# A minibinder against disulfide bond formation protein D

The target is disulfide bond formation protein D from Bacillus subtilis.

Target sequence: NDAVSGQPSIKGQPVLGKDDAPVTVVEFGDYKCPSCKVFNSDIFPKIQKDFIDKGDVKFSFVNVMFHGKGSRLAALASEEVWKEDPDSFWDFHEKLFEKQPDTEQEWVTPGLLGDLAKSTTKIKPETLKENLDKETFASQVEKDSDLNQKMNIQATPTIYVNDKVIKNFADYDEIKETIEKELKGK

Starting binder: MKKRILKVKLKSGEVKTVAVPDKVTKEEAKKLVEDLIELYKAAGMDPAFLEDQKEIYVKLAKGRGGKLLLRHFADILDANREKSNIEEVYLEVE

This is the structural model for those sequences.
Amino acid sequence: NDAVSGQPSIKGQPVLGKDDAPVTVVEFGDYKCPSCKVFNSDIFPKIQKDFIDKGDVKFSFVNVMFHGKGSRLAALASEEVWKEDPDSFWDFHEKLFEKQPDTEQEWVTPGLLGDLAKSTTKIKPETLKENLDKETFASQVEKDSDLNQKMNIQATPTIYVNDKVIKNFADYDEIKETIEKELKGK
Amino acid sequence: MKKRILKVKLKSGEVKTVAVPDKVTKEEAKKLVEDLIELYKAAGMDPAFLEDQKEIYVKLAKGRGGKLLLRHFADILDANREKSNIEEVYLEVE
């Protein structure tokens, strides 16, 4: 992974956990990426239980859009949720990954995103769909794209623990050890 | 059941091909991952991300997941053409 070493900025990005958590974990991810779904289902809950819930880690997600219009629609929807109903963002985020099917059929649609917003957020489906059509949150999506370019993100998920890039995103022991080292260095 | 075929035309003119049937065994999934690693090398891309995650990609490819994985890497290869030896990326159904 040729991602650039260095701590990515989380300004304006979704954040879970205490603002003053000493360690920052950032996922560069794509809602259409099958590996990102595995990270969300198998790894993220362990980070949450062991570190985020204890105030040791804050976690942030930055959109990557490798998979065309569907990736962009998902990113636009996620930026709207973060802006308009941030308390619901992480439930929306998790449920969106759960909707990813085992097939290559196009599955990210304004309808699906509207239904998801209805079930997980305070945002009306009609409002979300109108903003998707108008690309109201395009500037936030473009900021994610600029960060992806700055950090040379060439694969998803790319996981940072502070300024360090995780080699194996599915190896929780590596992630845990890296977080623990960074905590001791604080 | 239809195959998916990833064709990558390199700037040299050489065409590399990686194919997967609709449903794959564990051994076929391992071959797919090894073929993708070799494709990365031929394309001048760093295969370390794949090499570091071999086991998870074999798991994702096994059964009916190979086509989704092939689509995933086709999109990534296409997105990274400027930093590689890749001229064009094609994903076809046979």

All structures and effects on binding described here are computed, not measured.

## Helices 2 and 3 against the target's loops

With F49S+Q53N+D75Y, the binder's predicted hold on the target loosens sharply. In the parent sequence, the best design so far, F49 of helix 2 rests against target N1, A155, T156 and F169, while Q53 hydrogen-bonds to the backbone of target F169. D75 of helix 3 hydrogen-bonds to target H67. The candidate cannot be placed reliably, so its contacts offer no explanation, and it is dropped.

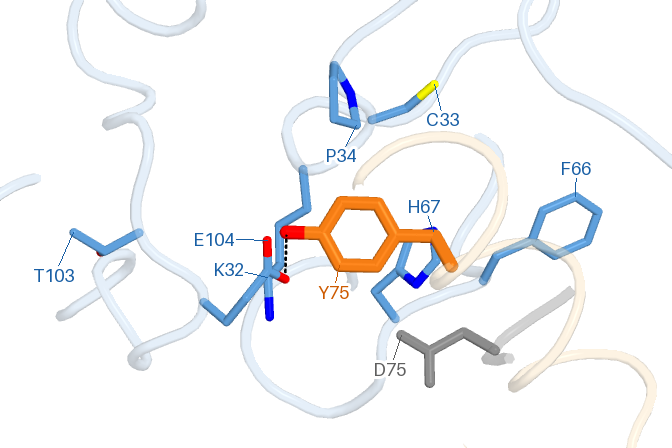
D75Y, with the old side chain in gray, the new one in orange and target residues, including P34, F66 and H67, in blue. In every panel, a dashed line is a polar contact in that particular model; only those that persist from model to model count as bonds in the text.

D46R+R64H+D75Y is predicted to be a far worse binder than the parent sequence. Loop residue R46 finds no steady partner, and H64 of helix 3 hydrogen-bonds to target D42. Y75 makes broad contact around target C33, but the binder shifts and R4 of strand 1 loses its salt bridge to target E104. Both rejected candidates share D75Y, suggesting that tyrosine is too bulky here.

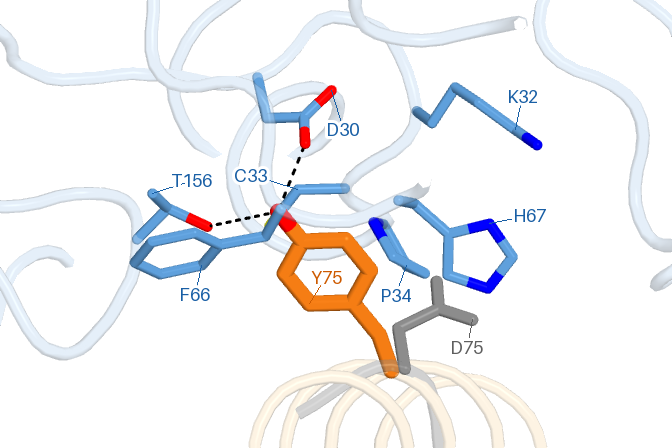
D75Y near target D30, H67 and T156, with the old binder laid onto the new pose.

In the T25N+I56V+L68Y candidate, modelled binding is about as strong as in the parent sequence, which stays. Loop position 25 has no steady contact, and shortening I56 in helix 2 gives up target V38. In helix 3, Y68 keeps leucine's contacts with target P34 and D102 and adds hydrogen bonds to target Q100 and the K32 backbone. Gains and losses may cancel.

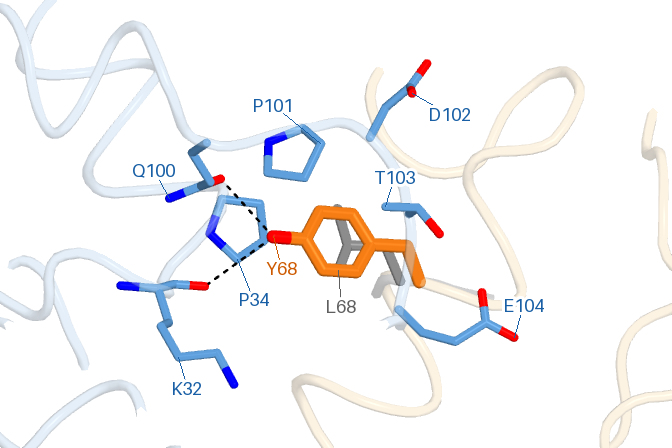
L68Y beside target K32, P34, Q100 and D102.

D52Q+A79I+N80Y appears to have little effect on predicted binding and is set aside. In helix 3, I79 meets target F66 as alanine does, while Y80 gains packing against target F66 and Q154. Helix 2 may pay for this: Q52 only grazes target K167 and N168, both partners of the aspartate, and binder F49 and I56 lose contacts.

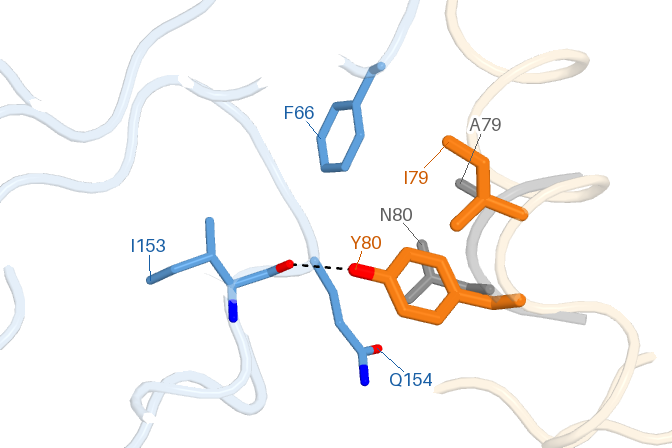
N80Y and A79I beside target F66, I153 and Q154.

With D52S, the predicted hold loosens, so aspartate stays. Serine keeps the backbone hydrogen bond to target N168 but trades packing against target K167 for a hydrogen bond to its backbone. Lost packing is an incomplete explanation, since the Q52 candidate tolerates it.

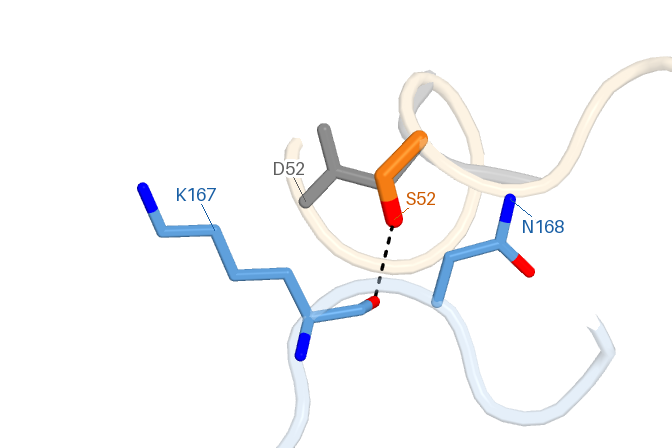
D52S beside target K167 and N168.

L68W is predicted to be about as good a binder as the parent sequence and is not kept. Tryptophan retains target P34 but leaves D102. Binder H72 in helix 3 loses its hydrogen bond to target H67, perhaps offset by new bonds from binder D46 to the backbone of target N1 and D2.

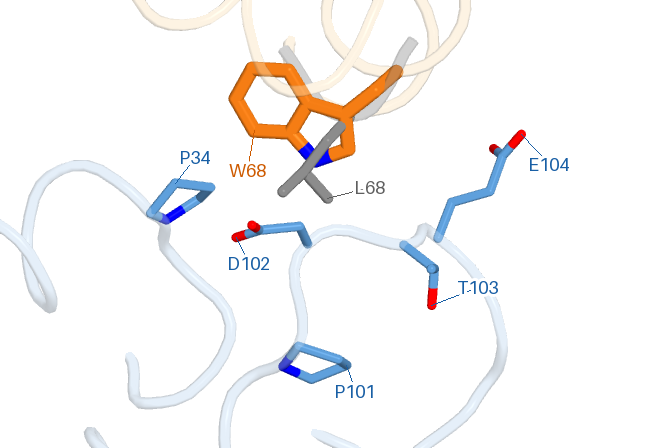
L68W near target P34 and D102.

In the F49I+Q53K+I76M candidate, computed binding roughly matches the parent sequence, which remains. I49 keeps a nonpolar contact with target A155, K53 moves its hydrogen bond from the backbone of target F169 to that of K167, and M76 of helix 3 reaches target A155 as well as F66. In this combination, position 49 seems able to do without a ring.

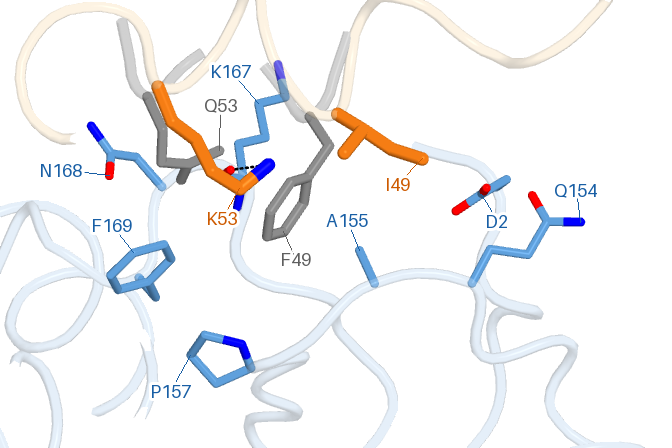
F49I and Q53K near target A155, K167 and F169.

D46Q+F49Q+R64H appears to impair predicted binding and is dropped. Q46 replaces a like-charge approach to target D2 with hydrogen bonds, and H64 bonds to target D102. However, Q49 exchanges all of phenylalanine's packing for a hydrogen bond to target T158. Losing that hydrophobic contact plausibly outweighs the polar gains.

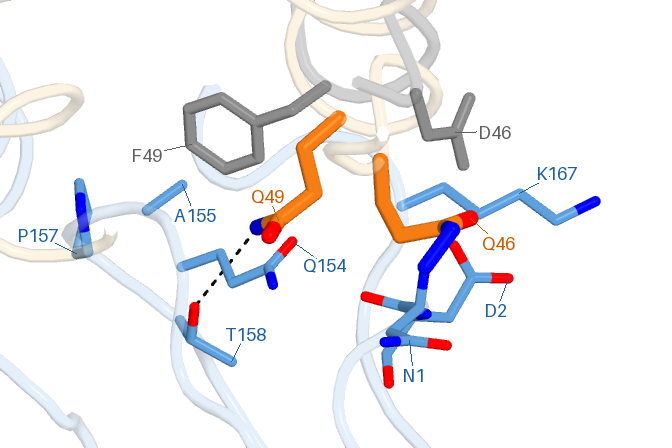
F49Q and D46Q near target N1, D2, A155 and T158.

With D52Y, the predicted hold is essentially unchanged, and the parent sequence stays. Tyrosine lies against target K167 and N168 and preserves the backbone hydrogen bond. A negative charge at position 52 therefore seems unnecessary, despite the nearby lysine.

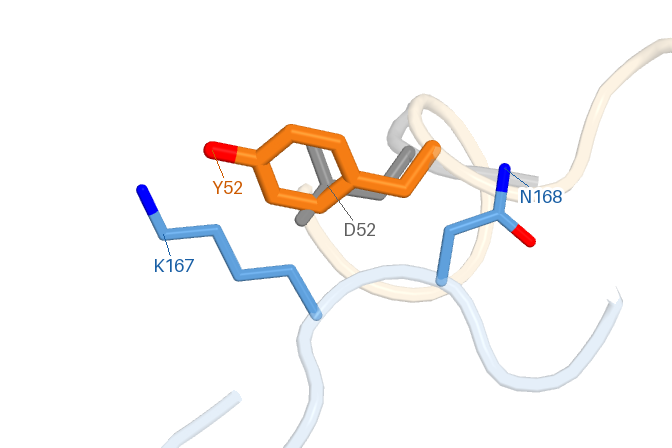
D52Y beside target K167 and N168.

## Helix 3 and its neighbours, from target E104 to Q154

R71H is expected to bind about as well as the parent sequence and is not carried forward. This helix 3 position exchanges a salt bridge with target E104 for packing against it, suggesting that the charge pair is replaceable.

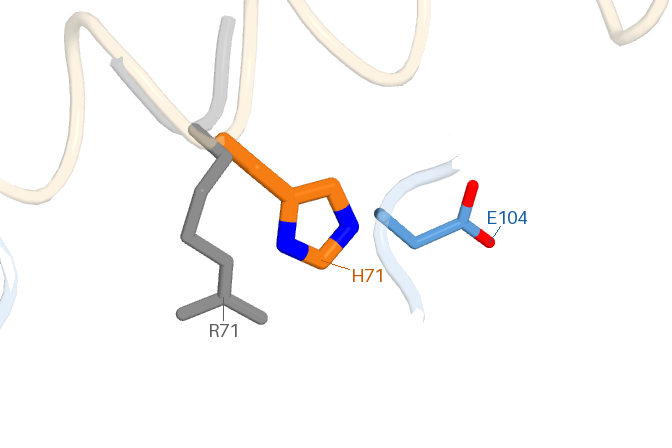
R71H beside target E104.

In the N80L candidate, predicted binding is stronger than in the parent sequence. Asparagine only brushes target Q154, whereas leucine settles against both F66 and Q154. Covering the aromatic ring with a nonpolar side chain probably helps, even as helix 2 loses some packing, although Y80 makes similar contacts without a net gain in its combination. N80L becomes the parent sequence.

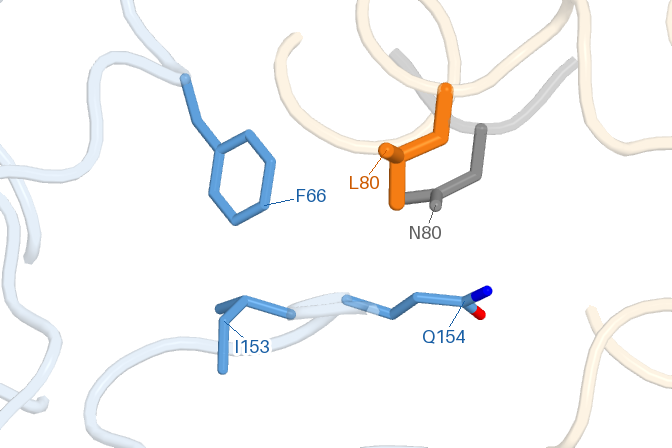
N80L beside target F66, I153 and Q154.

R4K+L68Y+R71Q appears to weaken modelled binding and is rejected. K4 preserves the salt bridge to target E104, and Y68 adds contact with target P34. But Q71 scarcely reaches target E104, and binder K67 also lets go of it. A looser grip on that glutamate may be responsible.

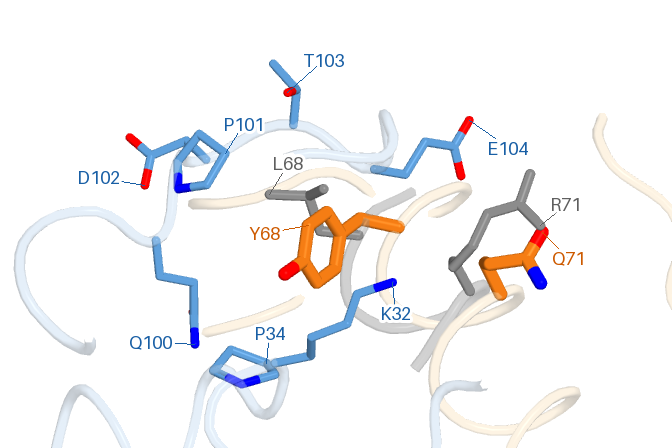
L68Y and R71Q near target P34, D102 and E104.

With Y57H+I76S+L80Q, the predicted hold tightens slightly. H57 of helix 2 hydrogen-bonds to target S35, which tyrosine only skims in the parent sequence. S76 largely withdraws from target F66, while Q80 keeps leucine's packing and adds a hydrogen bond to the backbone of target Q154. Glutamine's methylenes and amide suit that double role, though its share of the gain is unknown. All three mutations are carried forward.

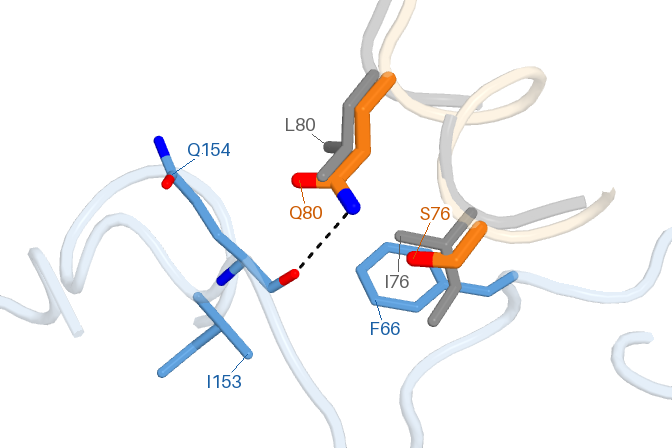
L80Q and I76S beside target F66, I153 and Q154.

## Helix 2 and the edges of the interface

Q53N+H57L+K83R is predicted to be a slightly better binder than the parent sequence. N53 hydrogen-bonds to the target backbone at K167 as well as F169. Loop residue R83 bonds to the backbone of target I153 and leans on Q154, where lysine makes little contact. These gains may outweigh L57's loss of the hydrogen bond to target S35. This candidate becomes the parent sequence.

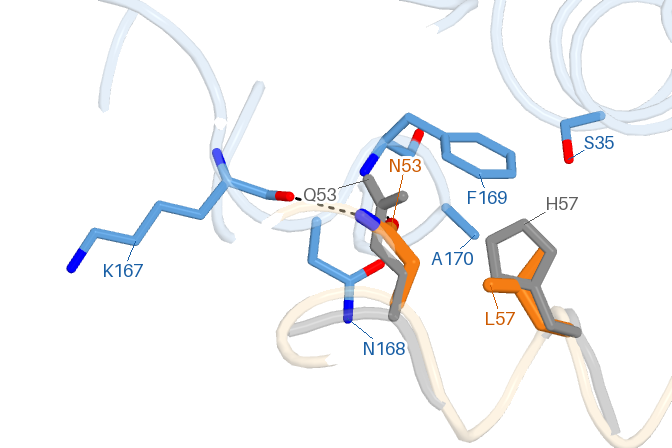
Q53N and H57L near target S35, K167 and F169.

In the I56A candidate, computed binding is about as strong as in the parent sequence, which stays. Alanine keeps target F169 but loses V38 and A170, while L60 of helix 2 picks up target P34 and S35, possibly compensating.

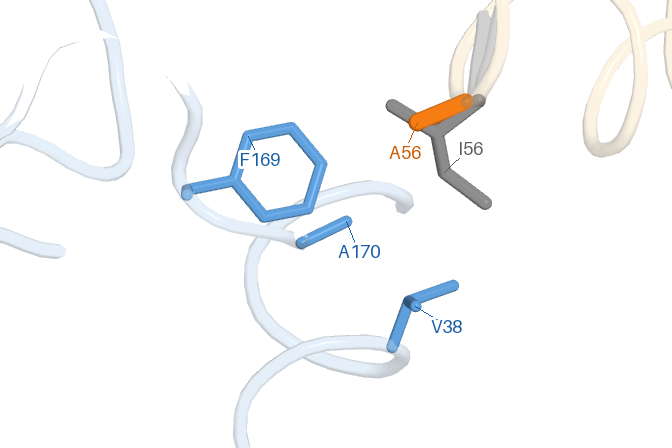
I56A near target V38, F169 and A170.

R4K+L60I+R71Q appears to leave predicted binding unchanged and is set aside. I60 extends leucine's contact with target V38 to P34 and S35. K4 keeps its salt bridge to target E104, and Q71 replaces its own with packing. That remaining contact may help explain why R4K+R71Q is tolerated here.

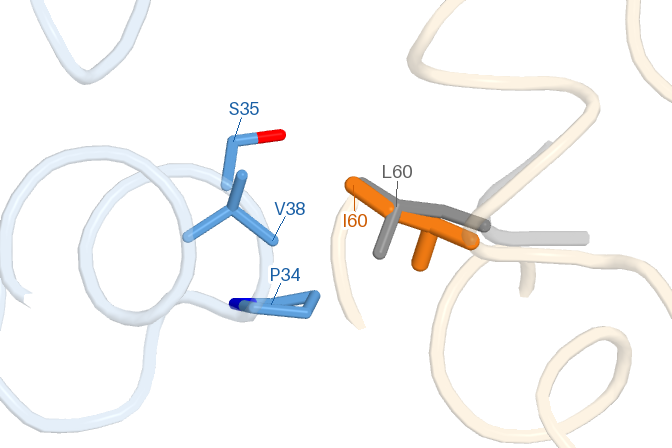
L60I beside target P34, S35 and V38.

With A48D+R71Q+R83K, the predicted hold loosens slightly, so the parent sequence stands. Position 48 in helix 2 hardly meets target N1 in either form, and Q71 again gives up a salt bridge. K83 hydrogen-bonds to target N152 in place of arginine's contacts with I153 and Q154. Losing either arginine could contribute.

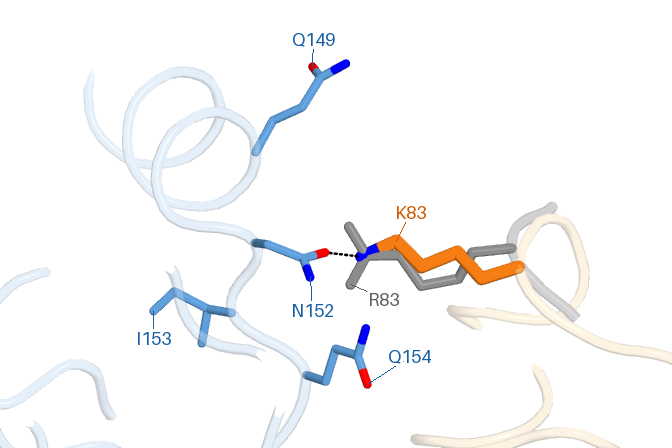
R83K near target N152, I153 and Q154.

E14K+D52S+L68Y is expected to be a slightly worse binder than the parent sequence and is dropped. Position 14 in strand 2 has no steady partner, and S52 and Y68 keep their predecessors' contacts, so the mutated sites explain little. Binder R71 does lose its salt bridge to target E104, and the result agrees with the cost of D52S alone.

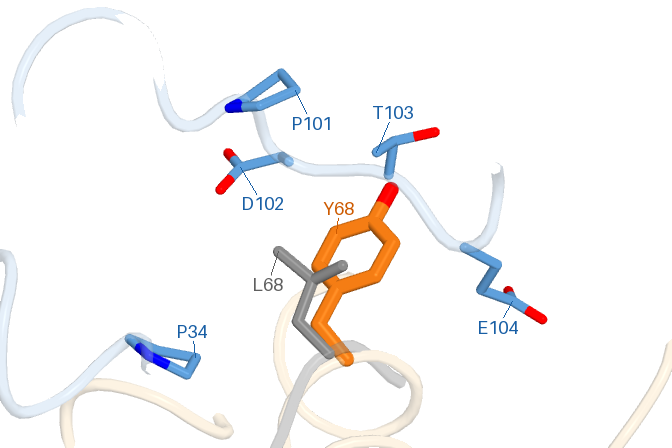
L68Y beside target D102, T103 and E104.

In the R4H+F49M+S76Y candidate, predicted binding is far weaker than in the parent sequence, which is retained. H4 loses the salt bridge to target E104. M49 touches target N1 and A155 but gives up T156, P157 and F169. Y76 adds contacts with target Q154 and A155, apparently too little to offset losses at two separate sites, though no mutation can be blamed alone.

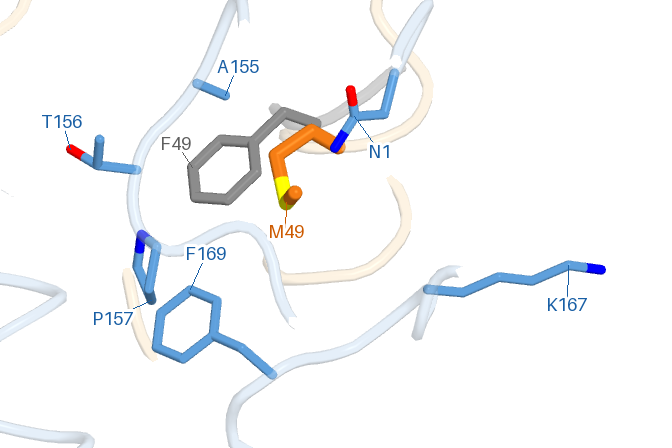
F49M near target N1, A155, P157 and F169.

## The whole interface

The best design carries Q53N+Y57L+I76S+N80Q+K83R and is predicted to bind far better than the starting binder.

Best sequence: MKKRILKVKLKSGEVKTVAVPDKVTKEEAKKLVEDLIELYKAAGMDPAFLEDNKEILVKLAKGRGGKLLLRHFADSLDAQRERSNIEEVYLEVE

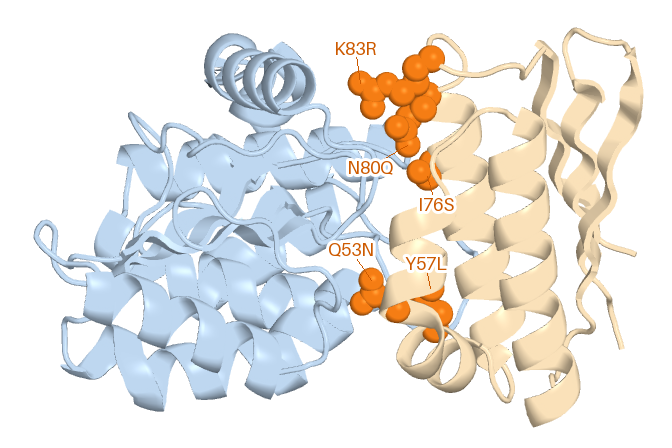
The whole final complex, with the target in pale blue, the binder in pale orange and side chains that differ from the start as orange spheres.

On binder helix 2, the predictions favor phenylalanine at 49 against target A155, T156, P157 and F169, with isoleucine tolerated in one combination. They also favor an amide at 53 that hydrogen-bonds to the target backbone. Position 52 accepts aspartate or tyrosine, while 56 and 60 allow some variation among nonpolar side chains.

On helix 3, the favored design keeps H72 and D75 against target H67. The clearest single gain is at binder position 80, where leucine covers target F66 and Q154; glutamine does so too while bonding to the backbone. At the edges, the predictions favor arginine at 83 beside target I153 and a positive residue at 4 facing target E104, supported by contact from position 71.

The predictions argue against serine at 52 and, on the evidence of combined mutations only, against tyrosine at 75, polar residues at 49 and R4H+F49M+S76Y. Larger aromatic residues at 68 bring no predicted benefit, even when they add contacts.